# Designing an antibody Fv against a bacterial toxin

The target is a bacterial toxin: MPRFHLTRAAADDLTAIFLEGIEQFGLPQADAYHEGLSAIFAFLADYPHAARLREEISPPVRVHPYKAHLVIYDVGNEGEVIILRVRHGREDWTSSNYDG

The starting Fv, numbered sequentially along each chain, is: VH: QVQLVESGGGVVRPGRSLRLSCAASGFTFSSYSMNWVRQAPGKGLEWVAYINADGSLIYYRDSVKGRFTISRDDSKNTLYLQMNSLRTEDTAVYYCARDGEYDYERYDLLGGMDVWGLGTTVTVSS VL: DIVMTQSPLSLSVTPGEPASISCRSSQSLYNIILENLLDWYLQKPGHSPQLLIYLASNRDSGVPDRFSGSGSGTEYTLKISRVEAEDVGVYYCMQSSPTQHTFGQGTKLEIK

Co-folded model of the target and the binder:
Amino acid sequence: MPRFHLTRAAADDLTAIFLEGIEQFGLPQADAYHEGLSAIFAFLADYPHAARLREEISPPVRVHPYKAHLVIYDVGNEGEVIILRVRHGREDWTSSNYDG
Amino acid sequence: QVQLVESGGGVVRPGRSLRLSCAASGFTFSSYSMNWVRQAPGKGLEWVAYINADGSLIYYRDSVKGRFTISRDDSKNTLYLQMNSLRTEDTAVYYCARDGEYDYERYDLLGGMDVWGLGTTVTVSS
Amino acid sequence: DIVMTQSPLSLSVTPGEPASISCRSSQSLYNIILENLLDWYLQKPGHSPQLLIYLASNRDSGVPDRFSGSGSGTEYTLKISRVEAEDVGVYYCMQSSPTQHTFGQGTKLEIK
């Protein structure tokens, strides 16, 4: 019952977040942060349209916040959630996408 | 044909260094994450190191951290493993392996290590 | 470090009969987000490893449909519906936690 999928970029983002979390806060807090992200992915899998489609971004994507990060995702043709990126909220992740 | 060819293995004493190379062909090397995996004689597989496509993310198994350095040169389609301060427990066949992707609608999703080289043998002994 | 434990470590199977290999992780947290980051590999005698199953249940290109993977969380299973002579070798599971990859110890499959 995999109702969500990761791109390689999203998996790399998650790995970087985990490593930084260990370095800054230690393993228990890094684990708790990843458990929270997992819960967000599960929630989005149950409610794929929880975030509106941001048509001002090119290509259009959906964005759901979790603490310091944004979960950037899309919904596939069969209703499955595709996690595209997990980016820090202060990053300019929209610079290549907002021109549309 | 998609192909990975390792080289640079040999017999060395403990404390010495070796540099392994993995020449890639038949695919766009710069688009793929890469791994080194090793196998000691008569033993199982052991992951060693990972580097993502643009080289911005690098991870090592704990036992080689600080001694081994993974790198890539996309202009030469080559993956490297610099192995310093070698120990007898580093004795193994070393494989390079490509992280694959699979098509899903308009996205390429992560996959497993879908292409492996034939390996190069490193022997560390006194 | 995360430990992956395979069972059985050795398996002797009559051709045409099914086989099942299980893989269990020592820590559930590495799979909470990415339960699908478990692969299965086969290393035939004298060969490099080859990918069979990725993301727990997807067959790699060219892998026969008699191979299937399942599981989630800390427990995963590889099944071979009808073992053939070319299936001989050592089977490894591997998980890709966010910071490292870990192989199981291997399961040697032989023909009885």

All structures and effects on binding here are computed estimates, presumably reasonable but never measured.

## The VL loops and the target's N-terminal region

What is the verdict on I to L at VL position 33 with T to Y at VL position 99: tighter, looser or the same binding?

Much looser, by prediction, so the starting design remains the reference, the best design so far. There, VL I33 nestles among target L14, H34, L37, S38 and F41, while VL T99 touches target L19. Leucine branches differently and may fit that surface poorly, but the candidate has no reliable pose, and either change could be responsible.

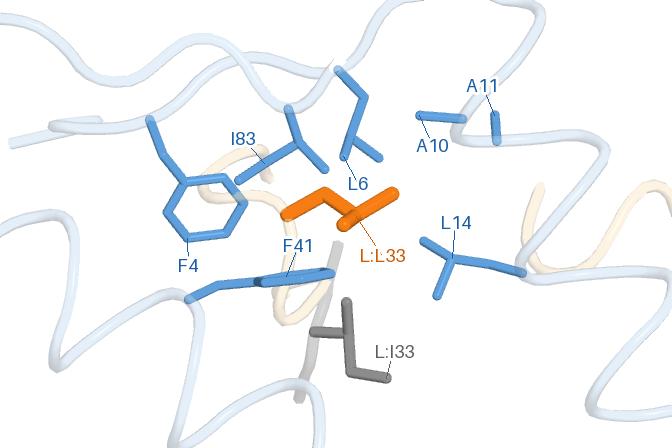
VL I33 to L is overlaid on the reference pose, with the old side chain gray, the new one orange and target residues, including L14 and F41, blue. Throughout, dashed lines are the polar contacts of just the one model drawn; the text counts only contacts that most of the models share.

Is binding increased, decreased or unchanged by Y to F at VH position 50 with L to H at VH position 110?

Predicted binding decreases, and the pose becomes uncertain. Phenylalanine lacks the hydroxyl with which VH Y50 hydrogen-bonds to target D12. Histidine could keep the backbone bond from VH L110 to target L6, but its polar ring may pack less well against target L6 and R8.

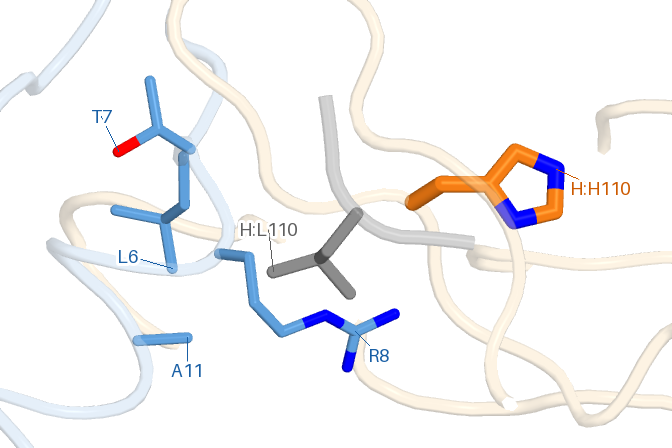
VH L110 to H is overlaid on the reference pose beside target L6, T7, R8 and A11.

Do L to M at VL position 34 and P to Q at VL position 98 strengthen or weaken the complex?

They weaken the modelled complex. In the reference, VL L34 rests on target L6, and VL P98 on target T15 and F18. The new contacts are uncertain, though both replacements are more flexible and may cost more to hold in place.

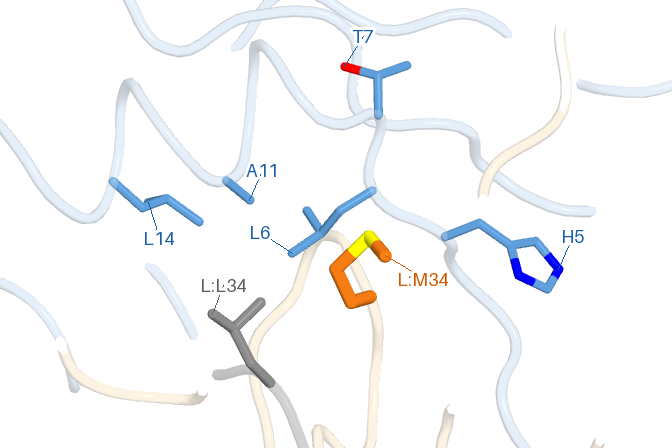
VL L34 to M is overlaid on the reference pose near target L6, A11 and L14.

## VH CDR3 and VL CDR3

How do Y to W at VH position 107 and T to L at VL position 99 affect affinity?

Computed affinity falls sharply. VH Y107 hydrogen-bonds to target D74 and lies against target I82 and L84. Tryptophan is bulkier and lacks the hydroxyl, which may spoil that fit. With no dependable pose, the effect of the new VL leucine near target L19 is unclear.

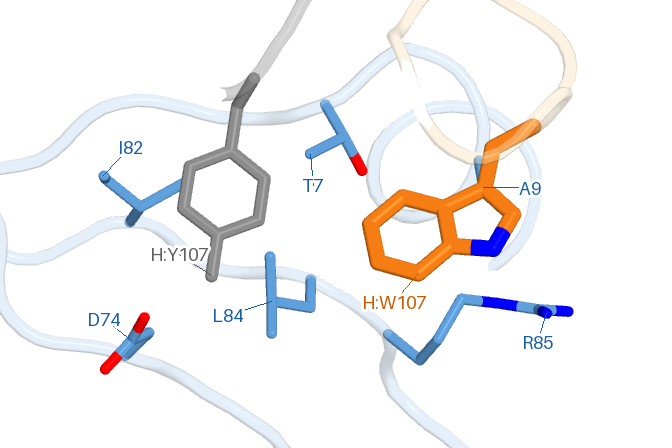
VH Y107 to W is overlaid on the reference pose beside target D74, I82 and L84.

How does a candidate with R to G at VH position 106 and Y to F at VH position 107 compare with the reference?

It falls far short in predicted affinity and finds no convincing pose. The changes remove the charge behind the VH R106 salt bridge and the hydroxyl of VH Y107, both directed at target D74. Leaving that carboxylate without either partner is a plausible cause.

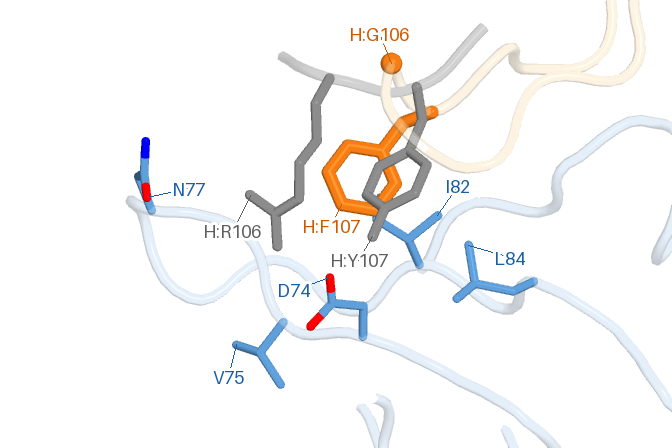
VH R106 to G and Y107 to F appear with target D74, I82 and L84.

Should D to Y at VH position 103 with T to W at VL position 99 be a worry for binding?

No, the pair is expected to enhance it, and this candidate becomes the reference. VL W99 lies against target F18, whereas threonine touched target L19. VH position 103 makes no steady contact before or after. Elsewhere, VH L57 gains target T15 and VL I32 gains target F4, while VL I33 loses target L37 and VL L34 loses target L6. Aromatic packing may explain the gain, though removing a negative charge could also help against this acidic target.

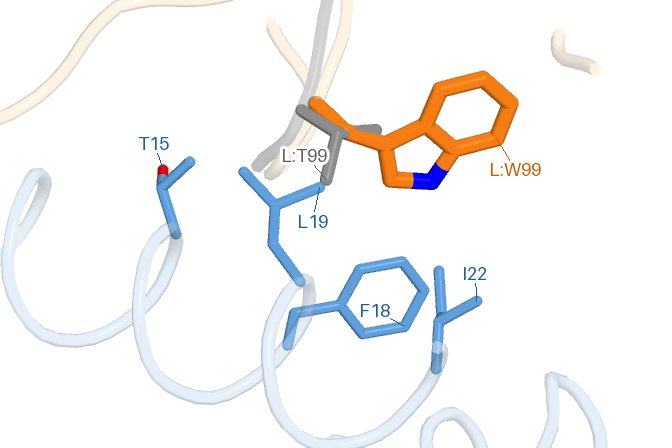
VL T99 to W appears with target T15, F18, L19 and I22.

## Around target R8, D12 and D74

Is binding tighter, looser or the same with D to T at VH position 99 and R to I at VH position 106?

Far looser, the prediction says. The reference has salt bridges from VH D99 to target R8 and from VH R106 to target D74. Neutral replacements can form neither, which may be why the candidate has no settled pose.

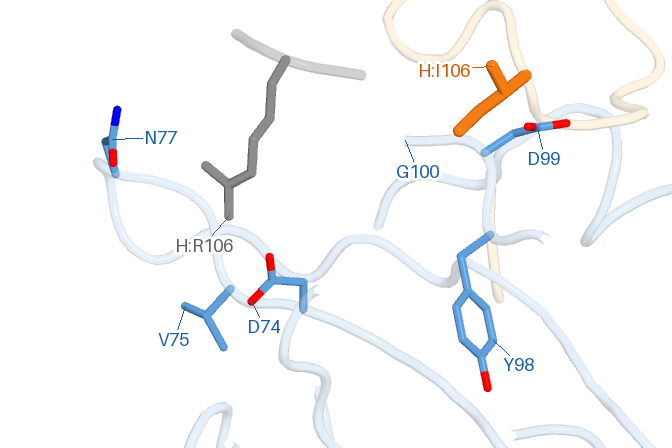
VH R106 to I is overlaid on the reference pose near target D74, V75 and N77.

Do S to L at VH position 33 and P to M at VL position 98 increase binding, decrease it or leave it unchanged?

Modelled binding decreases greatly. VH S33 only grazes target R8 and D12, so leucine might crowd these charged residues. VL P98 touches target T15 and H34 and makes a backbone hydrogen bond to T15. The pose is too uncertain to show whether methionine keeps those contacts.

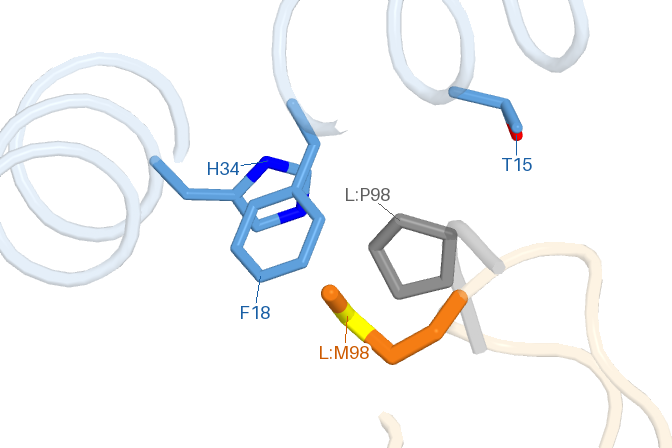
VL P98 to M is overlaid on the reference pose beside target T15, F18 and H34.

Is the complex strengthened or weakened by S to I at VH position 33 with I to T at VL position 32?

It is predicted to weaken greatly, leaving no trustworthy pose. A larger nonpolar residue again replaces the serine beside target R8 and D12. Meanwhile, threonine offers less nonpolar surface where VL I32 meets target F4 and S38. Either could contribute.

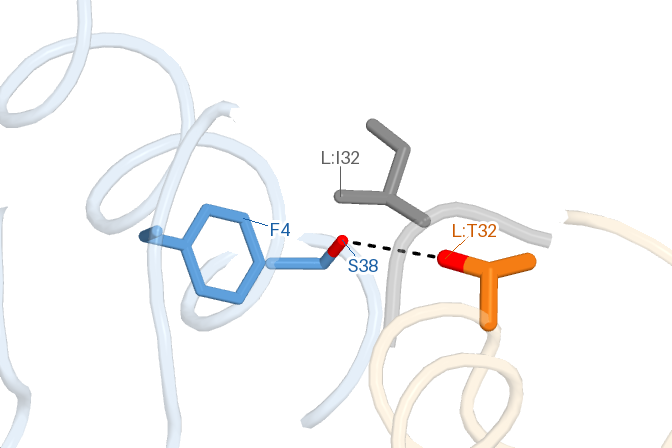
VL I32 to T appears with target F4 and S38.

What happens to affinity with Y to W at VH position 50 and L to Y at VH position 109?

Predicted affinity drops steeply. VH Y50 hydrogen-bonds to target D12, and VH L109 fits against target H5 and T7. The larger replacements may lack room, although their contacts cannot be established.

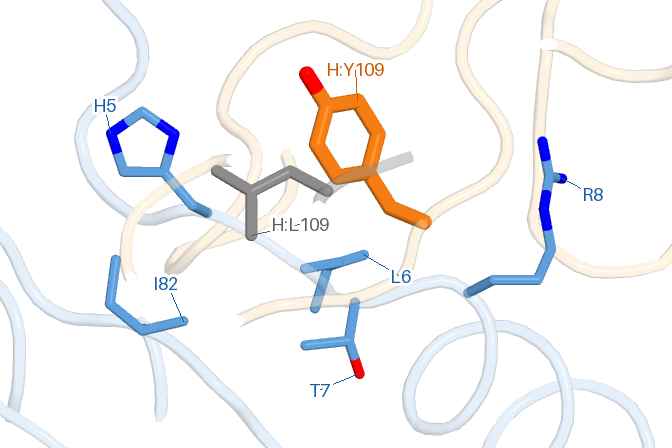
VH L109 to Y is overlaid on the reference pose near target H5, T7 and I82.

How does R to T at VH position 106 with D to T at VH position 108 measure up to the reference?

Its computed affinity falls far short, and its pose is unresolved. Threonine cannot preserve the VH R106 salt bridge to target D74. VH D108 merely brushes target T7, R8 and G100, but might help shape its own loop.

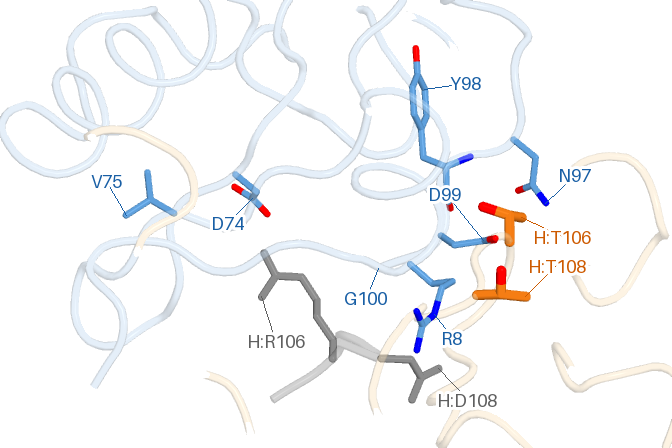
VH R106 to T and D108 to T are overlaid on the reference pose near target R8 and D74.

## VH CDR3 and the VL loops

Should G to A at VH position 111 with I to F at VL position 32 raise concern about binding?

No, predicted binding improves, and both changes carry forward. VH A111 keeps the backbone hydrogen bond to target R8. VL F32 lacks isoleucine's contact with target F4, but still rests on target S38 and adds a backbone hydrogen bond to it. VH Y50 also gains packing against target D12. The gain may reflect better seating of the loops, with neither change separately credited.

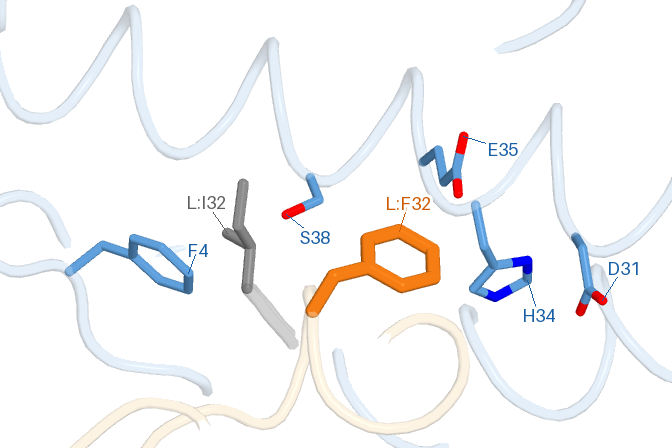
VL I32 to F appears with target F4, H34, E35 and S38.

What is the verdict on E to Y at VH position 105 with P to L at VL position 98: tighter, looser or the same?

Tighter, as modelled, making this the new reference. VH E105 hydrogen-bonded to the backbone of target N77 but sat near the like charge of target E80. Tyrosine gives up that bond, keeps the packing on target G76 and N77, and reaches target I82. VL L98 retains proline's contacts with target L14 and T15 and adds target H34. Nearby, VL N31 gains a hydrogen bond to target H34 and VL F32 reaches target R3, while VH Y50 and L110 lose some packing. Less repulsion and fuller packing at the changed sites may both help.

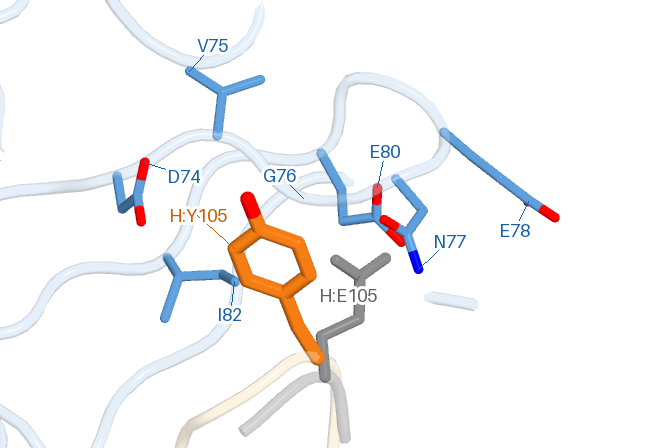
VH E105 to Y appears with target G76, N77, E80 and I82.

Is binding increased, decreased or unchanged by Y to W at VH position 102 with Y to F at VH position 105?

It decreases sharply in the prediction, and no clear pose emerges. VH Y102 scarcely reaches target M1, and phenylalanine could in principle pack against target G76, N77 and I82 as VH Y105 does. The contacts do not explain this loss.

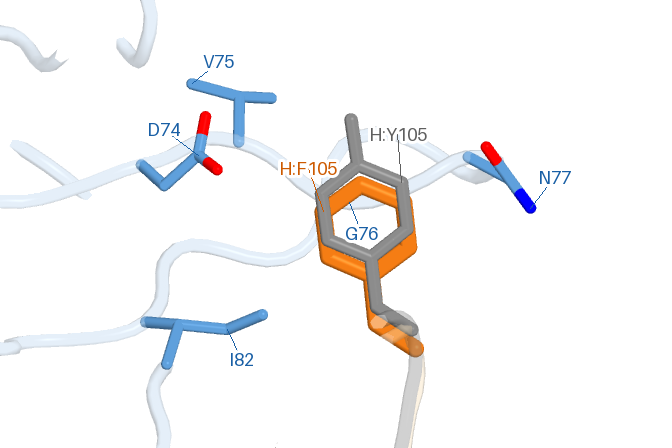
VH Y105 to F appears with target G76, N77 and I82.

## The CDR2 loops and the target's N-terminal region

Do G to K at VH position 100 and S to Y at VL position 57 strengthen or weaken the complex?

They greatly weaken the computed complex. VH K100 makes a backbone hydrogen bond to target R8, which glycine only skimmed, and VL Y57 reaches target M1 where serine had no steady contact. VH D108 and L109 also gain bonds to target R8. However, VH L110 loses its packing on target L6, VH A111 its bond to target R8, and VL N31 its bond to target H34. The rearrangement apparently costs more than the new contacts repay.

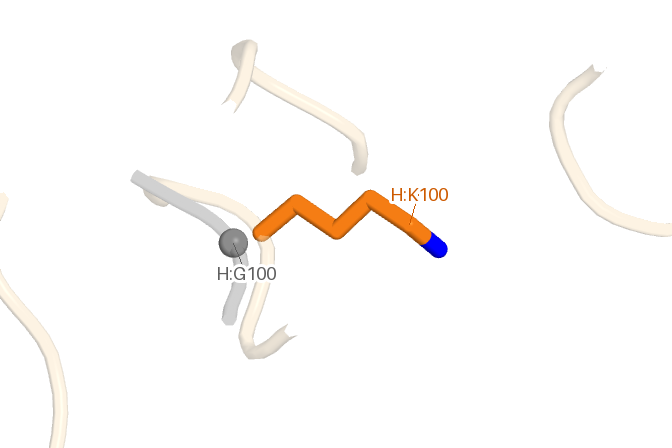
VH G100 to K appears with no target residue close enough to draw.

How is affinity affected by L to R at VH position 57 with F to H at VL position 32?

Expected affinity falls heavily, and the pose is uncertain. VH L57 lies along target D12, T15 and A16, while VL F32 now sits against target R3, F4, F41 and A42. Both replacements are more polar and may suit these packing roles poorly.

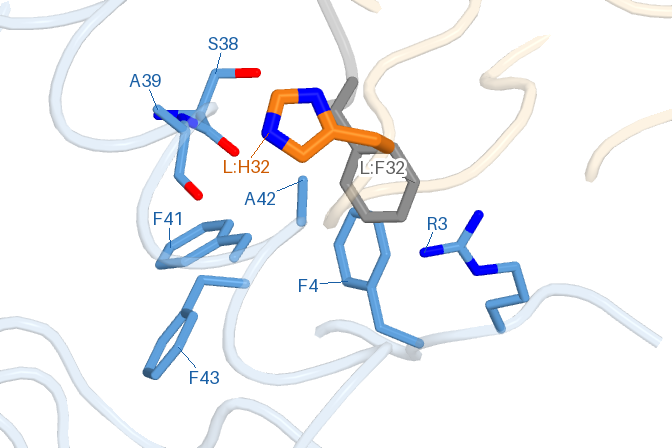
VL F32 to H is overlaid on the reference pose near target R3, F4, F41 and A42.

## The whole interface

The best design combines VH Y103, Y105 and A111 with VL F32, L98 and W99. Its interface is confidently modelled, and it is predicted to bind far better than the start.

Its sequence is: VH: QVQLVESGGGVVRPGRSLRLSCAASGFTFSSYSMNWVRQAPGKGLEWVAYINADGSLIYYRDSVKGRFTISRDDSKNTLYLQMNSLRTEDTAVYYCARDGEYYYYRYDLLAGMDVWGLGTTVTVSS VL: DIVMTQSPLSLSVTPGEPASISCRSSQSLYNFILENLLDWYLQKPGHSPQLLIYLASNRDSGVPDRFSGSGSGTEYTLKISRVEAEDVGVYYCMQSSLWQHTFGQGTKLEIK

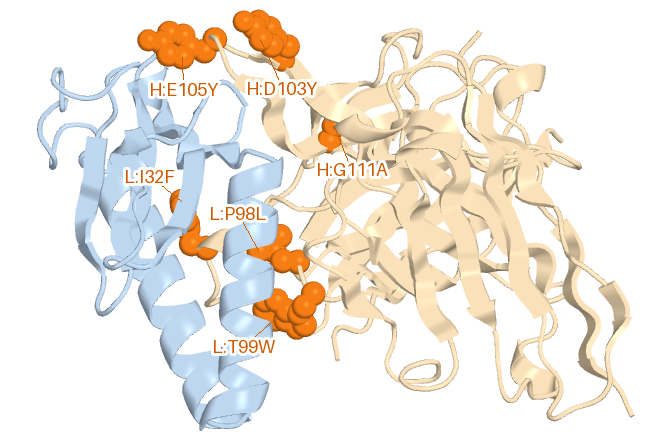
The final complex shows the target in pale blue and the binder in pale orange, with changed side chains as orange spheres.

The predictions favor polar partners for the target's charges: acidic VH D99 for target R8, and tyrosines at VH positions 50, 104 and 107 for target D12, E80 and D74, respectively. They also favor keeping VH R106, since every candidate replacing it fares far worse, although its salt bridge is not among the final contacts.

For packing, they favor leucines at VH positions 109 and 110 along target H5 to R8, VH L57 near target T15, and tyrosine over glutamate at VH position 105. The target's helical surface appears to suit hydrophobic VL F32, I33, L98 and W99.

They disfavor stripping partners from target charges, enlarging VH S33 and making packing residues polar. Even conservative swaps appear among the large losses. Because all changes come in pairs, each preference at a single position remains an inference.